Student: What is the target, and where does the binder sit on it?

Tutor: It is CopZ, a copper chaperone from Mycoplasmatota. The binder, a nanobody, sits against two helical stretches and their neighbouring loops. Every structure and every verdict on binding here comes from computation, not experiment.

Student: The target's sequence is MKKAEYDVIGMHCVSCSMGINNILKKTKGVSEVNVELGSSKVFITYDENAVNDKLIVDQVARLGYKAVKSKEL

The starting nanobody, numbered straight along its chain, is EVQLVESGGGLVQPGGSLRLSCAASGYSISNFLMGWYRQAPGKGREFVAAIFVRGYILYADSVKGRFTISRDNSKNTVYLQMNSLRAEDTAVYYCAAHDPRRPSKEYWGQGTQVTVSS

Which residues meet?

Tutor: The binder's Leu33, Tyr37 and Phe47 gather around the target's Ser15. In CDR2, Phe52, Tyr56 and Leu58 cover the target's Cys16, Met18, Gly19, Asn22, Ile23, Leu63 and Tyr65. In CDR3, His98 and Pro103 meet the target's Cys13 and His12.

Student: Does phenylalanine in place of Tyr56, with leucine in place of His98, strengthen the binder's hold?

Tutor: No, predicted binding weakens. Tyr56 hydrogen-bonds to the target's Asn22 and leans on Ile23 and Leu63, while His98 rests against Cys13. Both swaps remove polar groups, but the mutant cannot be placed reliably, so neither can be singled out.

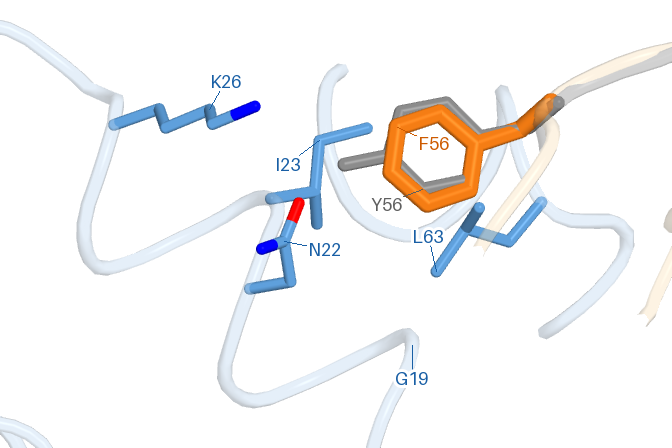
Phenylalanine in place of Tyr56 near the target's Asn22, Ile23 and Leu63, with the old side chain gray, the new one orange and target residues blue. Throughout, dashed lines are the polar contacts of just the one model drawn; only those that persist from model to model count as bonds in the text.

Student: Give me a call on glutamate in place of Arg54, in CDR2: keep, cut or indifferent?

Tutor: Cut; modelled binding worsens. Arg54 only grazes the target's Ala61, Arg62 and Gly64. An acid might seem a natural partner for Arg62, yet no dependable complex emerges, and those light contacts don't explain why.

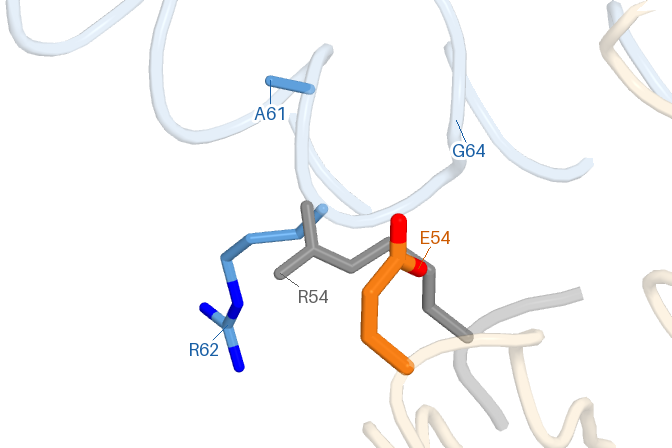
Glutamate in place of Arg54, beside the target's Ala61, Arg62 and Gly64.

Student: Rank serine in place of both Leu33 and His98 against the running best, still our starting design.

Tutor: They look equivalent in the prediction. Position 33, in CDR1, gives up its contact with the target's Ser15 and brushes Tyr65, while Ser98 only skims Cys13 and Cys16. The binder's Pro103 picks up the target's Gly10, perhaps compensating. Neither swap stays.

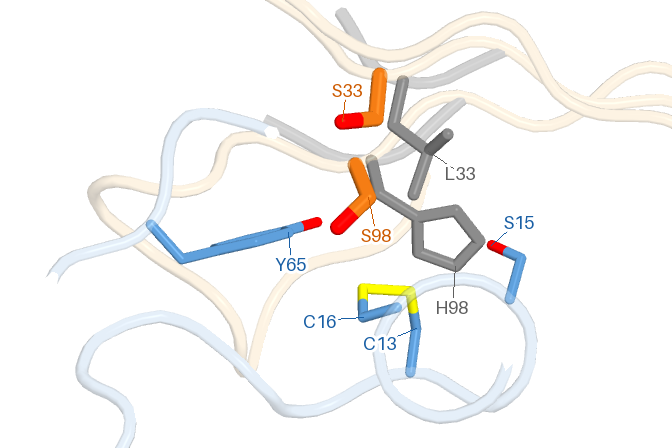
Serine in place of Leu33 and His98, with the target's Cys13, Ser15, Cys16 and Tyr65.

Student: Does tryptophan in place of Leu58 tighten the grip?

Tutor: No, binding is expected to weaken. Leu58 fits against the target's Met18 and Asn22, whereas the mutant finds no convincing placement. The double ring may be too bulky to lie against that helix.

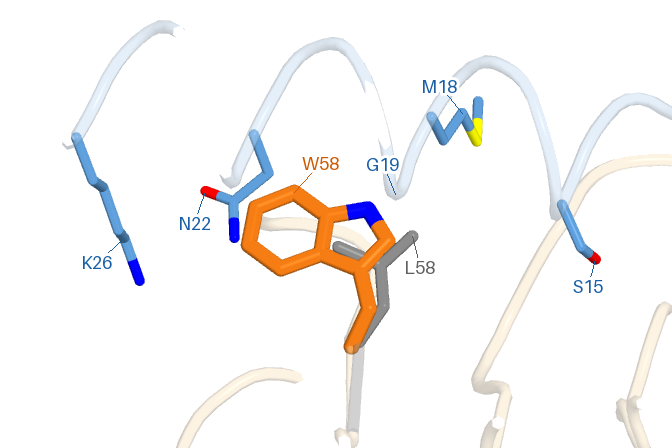
Tryptophan in place of Leu58, near the target's Met18, Gly19 and Asn22.

Student: Keep or cut phenylalanine in place of Arg54, with glycine in place of Pro103?

Tutor: Keep; predicted binding improves, making this the running best. Phe54 settles against the target's Gly64, which arginine only grazed, and a flat ring plausibly suits the exposed backbone of a glycine. Gly103 eases off the target's His12, but the binder's Ser104 takes up that contact and His98 reaches the target's Cys16. The credit belongs to the pair.

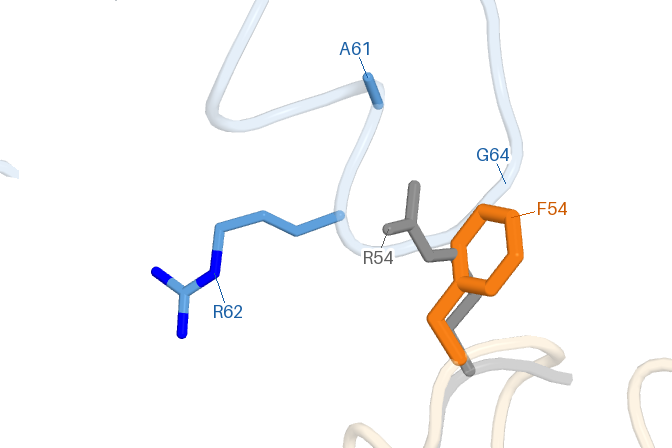
Phenylalanine in place of Arg54, beside the target's Ala61, Arg62 and Gly64.

Student: Which binds more strongly, the running best or a mutant with phenylalanine in place of Tyr56 and lysine in place of Gly103?

Tutor: The running best, by prediction. Lacking the hydroxyl, Phe56 cannot bond to the target's Asn22, and it leaves Ile23 too, keeping Leu63. Lys103 only skims the target's His12, as glycine did, and the binder's Ser104 loses its contact there. Either swap could be responsible.

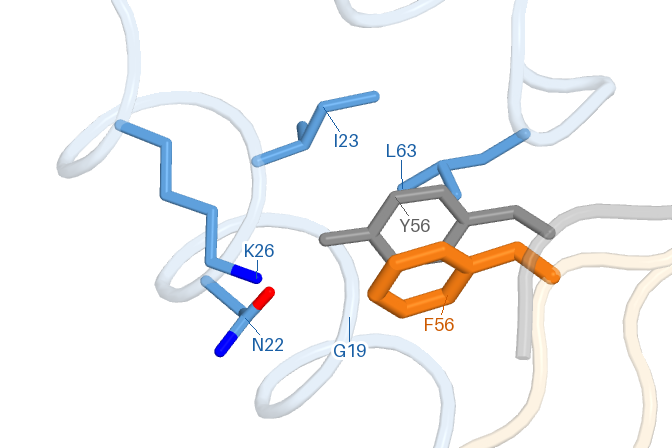
Phenylalanine in place of Tyr56, near the target's Asn22, Ile23 and Leu63.

Student: Does isoleucine in place of Leu58 strengthen binding?

Tutor: No, computed binding stays roughly where it was. Isoleucine keeps the target's Met18 and Asn22 and adds Gly19. Considering tryptophan too, size seems to matter more here than branching. Leucine stays.

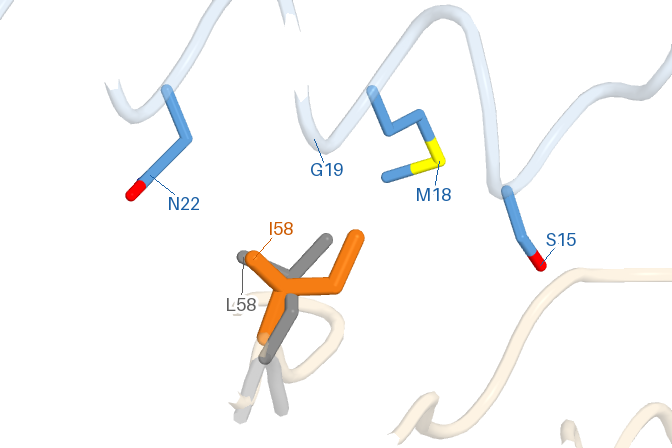
Isoleucine in place of Leu58, with the target's Met18, Gly19 and Asn22.

Student: What is your call on threonine in place of Leu33, tyrosine in place of Phe52 and isoleucine in place of Val53?

Tutor: Keep all three; modelled binding improves, giving a new running best. Thr33 trades contact with the target's Ser15 and Cys16 for a hydrogen bond to Tyr65. Tyr52 still lies against Gly19, Leu63 and Tyr65, and now bonds to the backbone of Ser15 and Gly19. Ile53 presses on the target's Gly64, where valine just brushed Leu63.

Elsewhere, the binder's His98 gains a bond to the target's Tyr65, and the framework's Tyr37 exchanges its bond to Ser15 for contact with Val14. Hydroxyls finding partners may explain the gain, though no swap is isolated.

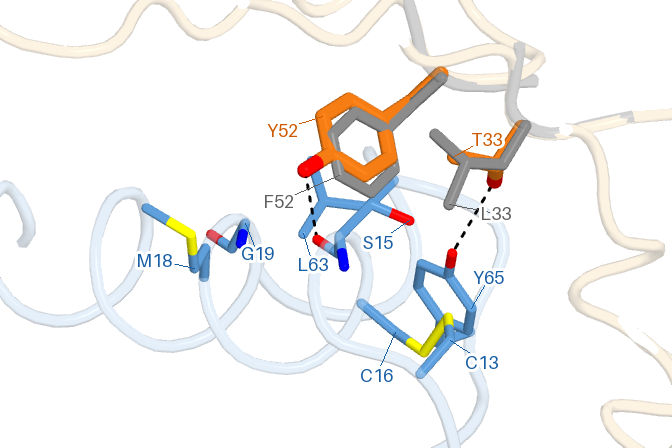
Tyrosine in place of Phe52 and threonine in place of Leu33, with the target's Ser15, Cys16, Gly19, Leu63 and Tyr65.

Student: Rank isoleucine in place of Tyr56, methionine in place of His98 and glutamate in place of Arg101 against the running best.

Tutor: The running best is predicted to bind more strongly. Ile56 leaves the target's Asn22 and Ile23, lying against Arg62 and Leu63. Met98 touches His12 and Cys13 but cannot make histidine's bond to Tyr65. In CDR3, Glu101 loses arginine's faint touch on the target's Gly64, and Pro100 lets go of it too. The binder's Tyr37 regains its bond to Ser15, apparently without making up the difference.

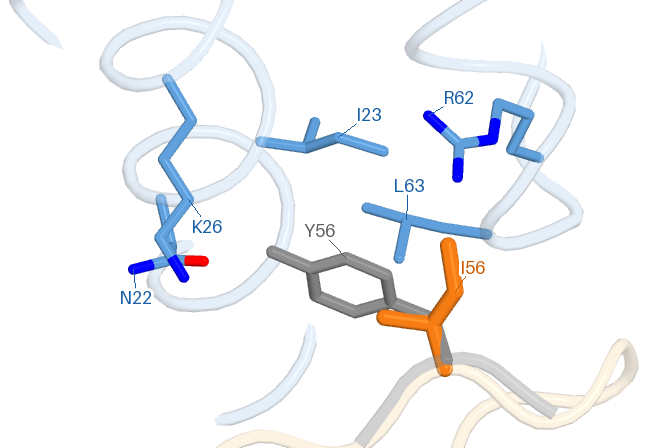
Isoleucine in place of Tyr56, among the target's Asn22, Ile23, Arg62 and Leu63.

Student: Does phenylalanine in place of Tyr52, with glutamine in place of Pro100, improve the hold?

Tutor: No, expected binding falls. Phe52 covers much the same surface but cannot bond to the target's Ser15 and Gly19 backbone. Gln100 keeps proline's contact with Tyr65, drops Gly64 and bonds to the backbone of Leu63. The binder's His98 also loses its bond to Tyr65. The missing hydroxyl is a plausible cause, but glutamine may contribute.

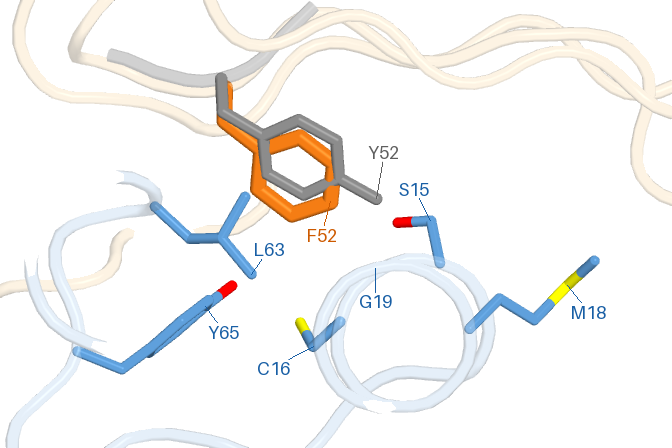
Phenylalanine in place of Tyr52, with the target's Ser15, Gly19, Leu63 and Tyr65.

Student: Keep or cut methionine in place of His98, on its own?

Tutor: Cut; predicted binding worsens. Methionine lies against the target's Cys13 and Cys16, while histidine meets Cys13 and both touches and hydrogen-bonds to Tyr65. In this setting, nonpolar contact with the cysteines seems a poor trade, even with the binder's Tyr37 bonding to Ser15 again.

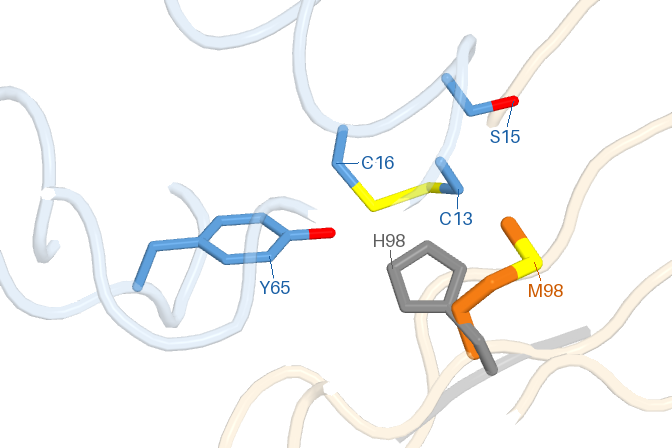
Methionine in place of His98, with the target's Cys13, Cys16 and Tyr65.

Student: How does glutamate in place of Arg101, alone, rank against the running best?

Tutor: They are about level in the model, so arginine stays. It hardly reaches the target's Gly64, and glutamate makes no lasting contact, so charge here seems to matter little. The binder's Tyr37 regains its Ser15 bond, while Pro100 loses Gly64 and His98 loses its Tyr65 bond. Losing that bond, then, is not always costly.

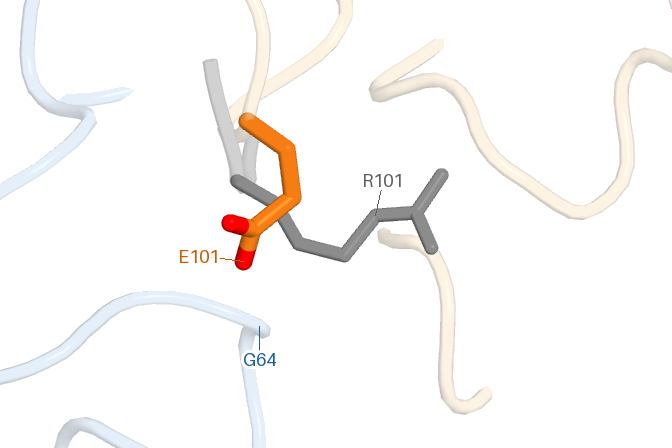
Glutamate in place of Arg101, near the target's Gly64.

Student: Does isoleucine in place of Tyr56, with arginine in place of Pro100, strengthen binding?

Tutor: No, predicted binding is essentially unchanged, and neither is adopted. Ile56 again gives up the target's Asn22 and Ile23 and reaches Arg62. Arg100 retains Gly64 and Tyr65, adding Gly10 and a bond to the Gly64 backbone. The binder's His98 meets the target's His12 but loses its Tyr65 bond. Gains and losses may cancel.

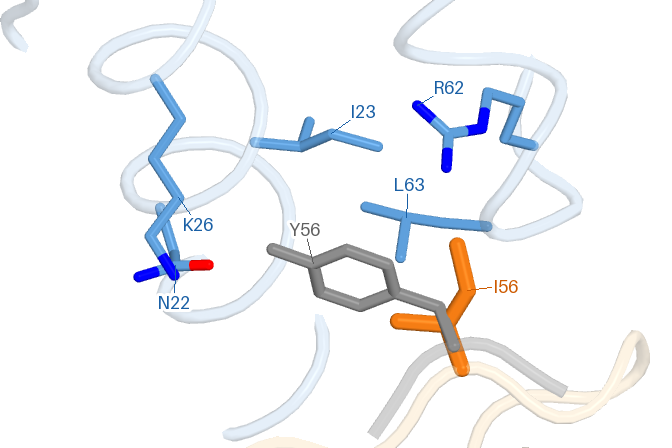
Isoleucine in place of Tyr56, near the target's Asn22, Ile23, Arg62 and Leu63.

Student: And your call on isoleucine in place of Tyr56, with glutamate in place of Ser104?

Tutor: Keep; computed binding improves, and this becomes the running best. Ile56 rests on the target's Arg62 and Leu63, reasonable neighbours for a branched nonpolar group. In CDR3, Glu104 brushes the target's His12, where serine no longer had a stable contact. The binder's Tyr37 recovers its Ser15 bond and His98 loses its Tyr65 bond. An acid near histidine might help, but these contacts don't clearly explain the gain.

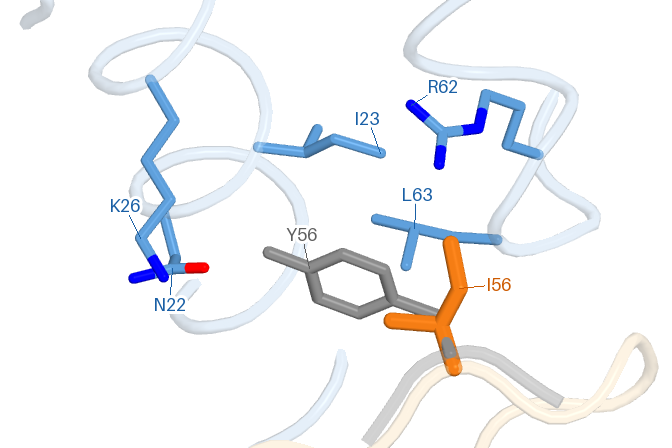
Isoleucine in place of Tyr56, with the target's Asn22, Ile23, Arg62 and Leu63.

Student: Rank phenylalanine in place of Tyr52, glycine in place of Phe54 and proline in place of Gly103 against the running best.

Tutor: The running best is predicted to be far stronger; the mutant has no trustworthy bound arrangement. It removes the hydroxyl that bonds to the target's Ser15 and Gly19, deletes the ring covering Arg62 and Gly64, and stiffens the binder's loop near His12. Any of these could contribute.

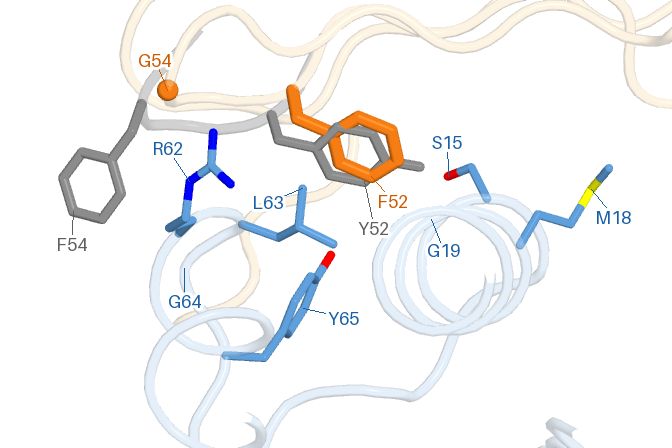
Phenylalanine in place of Tyr52 and glycine in place of Phe54, with the target's Ser15, Gly19, Arg62 and Gly64.

Student: Does alanine in place of Tyr52, with glycine in place of Pro100, strengthen the hold?

Tutor: No, modelled binding is much weaker, and the mutant cannot be positioned with any certainty. Alanine is too short to span the target's Ser15, Gly19, Leu63 and Tyr65, and glycine removes the proline ring lying on Gly64 and Tyr65. Together they probably hollow out the interface.

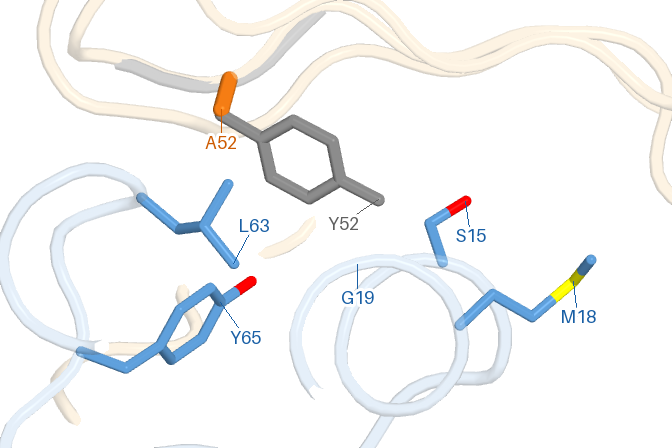
Alanine in place of Tyr52, laid onto the earlier design's pose, with the target's Ser15, Gly19, Leu63 and Tyr65.

Student: Keep or cut methionine in place of His98, now alongside Ile56 and Glu104?

Tutor: Keep; predicted binding improves. Histidine here touches the target's Gly10, Cys13 and Cys16, with no bond to Tyr65 left to sacrifice. Methionine lies against His12, Cys13 and Cys16, where a flexible, sulfur-containing chain may fit well. The same swap hurt earlier, so its value appears to depend on the surrounding residues.

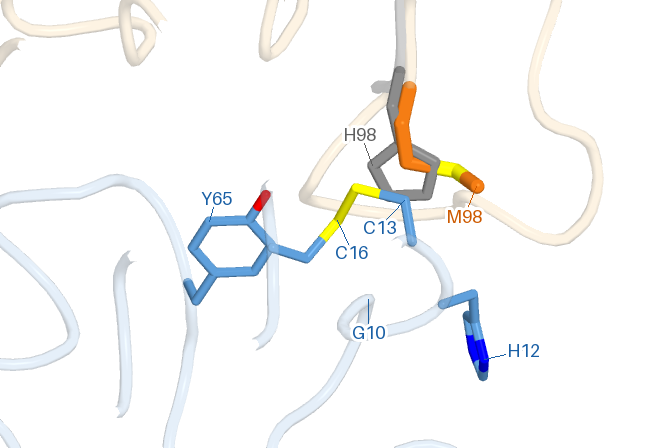
Methionine in place of His98, with the target's Gly10, His12, Cys13 and Cys16.

Student: Which design comes out best overall?

Tutor: That last mutant, which is predicted to bind far better than the start. It carries Thr33, Tyr52, Ile53, Phe54, Ile56, Met98, Gly103 and Glu104.

Its sequence is EVQLVESGGGLVQPGGSLRLSCAASGYSISNFTMGWYRQAPGKGREFVAAIYIFGIILYADSVKGRFTISRDNSKNTVYLQMNSLRAEDTAVYYCAAMDPRRGEKEYWGQGTQVTVSS

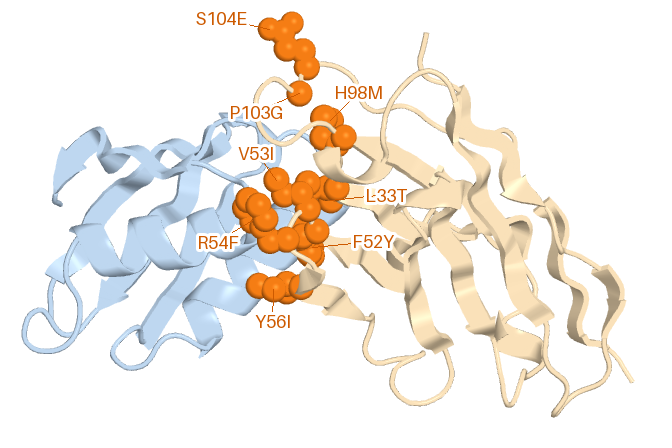
The whole final complex, with the target pale blue, the binder pale orange and side chains that differ from the start as orange spheres.

Student: So what does this target want from a binder?

Tutor: The predictions favor a central tyrosine at binder position 52, its ring against the target's Leu63 and Tyr65 and its hydroxyl reaching the Ser15 and Gly19 backbone. Around it, they favor a small hydrogen-bonding residue at 33 for the target's Tyr65, and the framework's Tyr37 and Phe47 over Val14, Ser15 and Met18.

The target's Arg62 to Tyr65 stretch takes nonpolar cover from the binder's Ile53, Phe54, Ile56 and Pro100, though these swaps came in combinations. Position 58 suits a medium aliphatic chain against the target's Met18 and Asn22. Methionine at 98 suits His12 and the cysteines, but is favored only with Ile56 and Glu104 present.

The predictions argue against tryptophan at 58 and glutamate at 54 and, from combined swaps only, against phenylalanine at 56 or giving up the tyrosine at 52.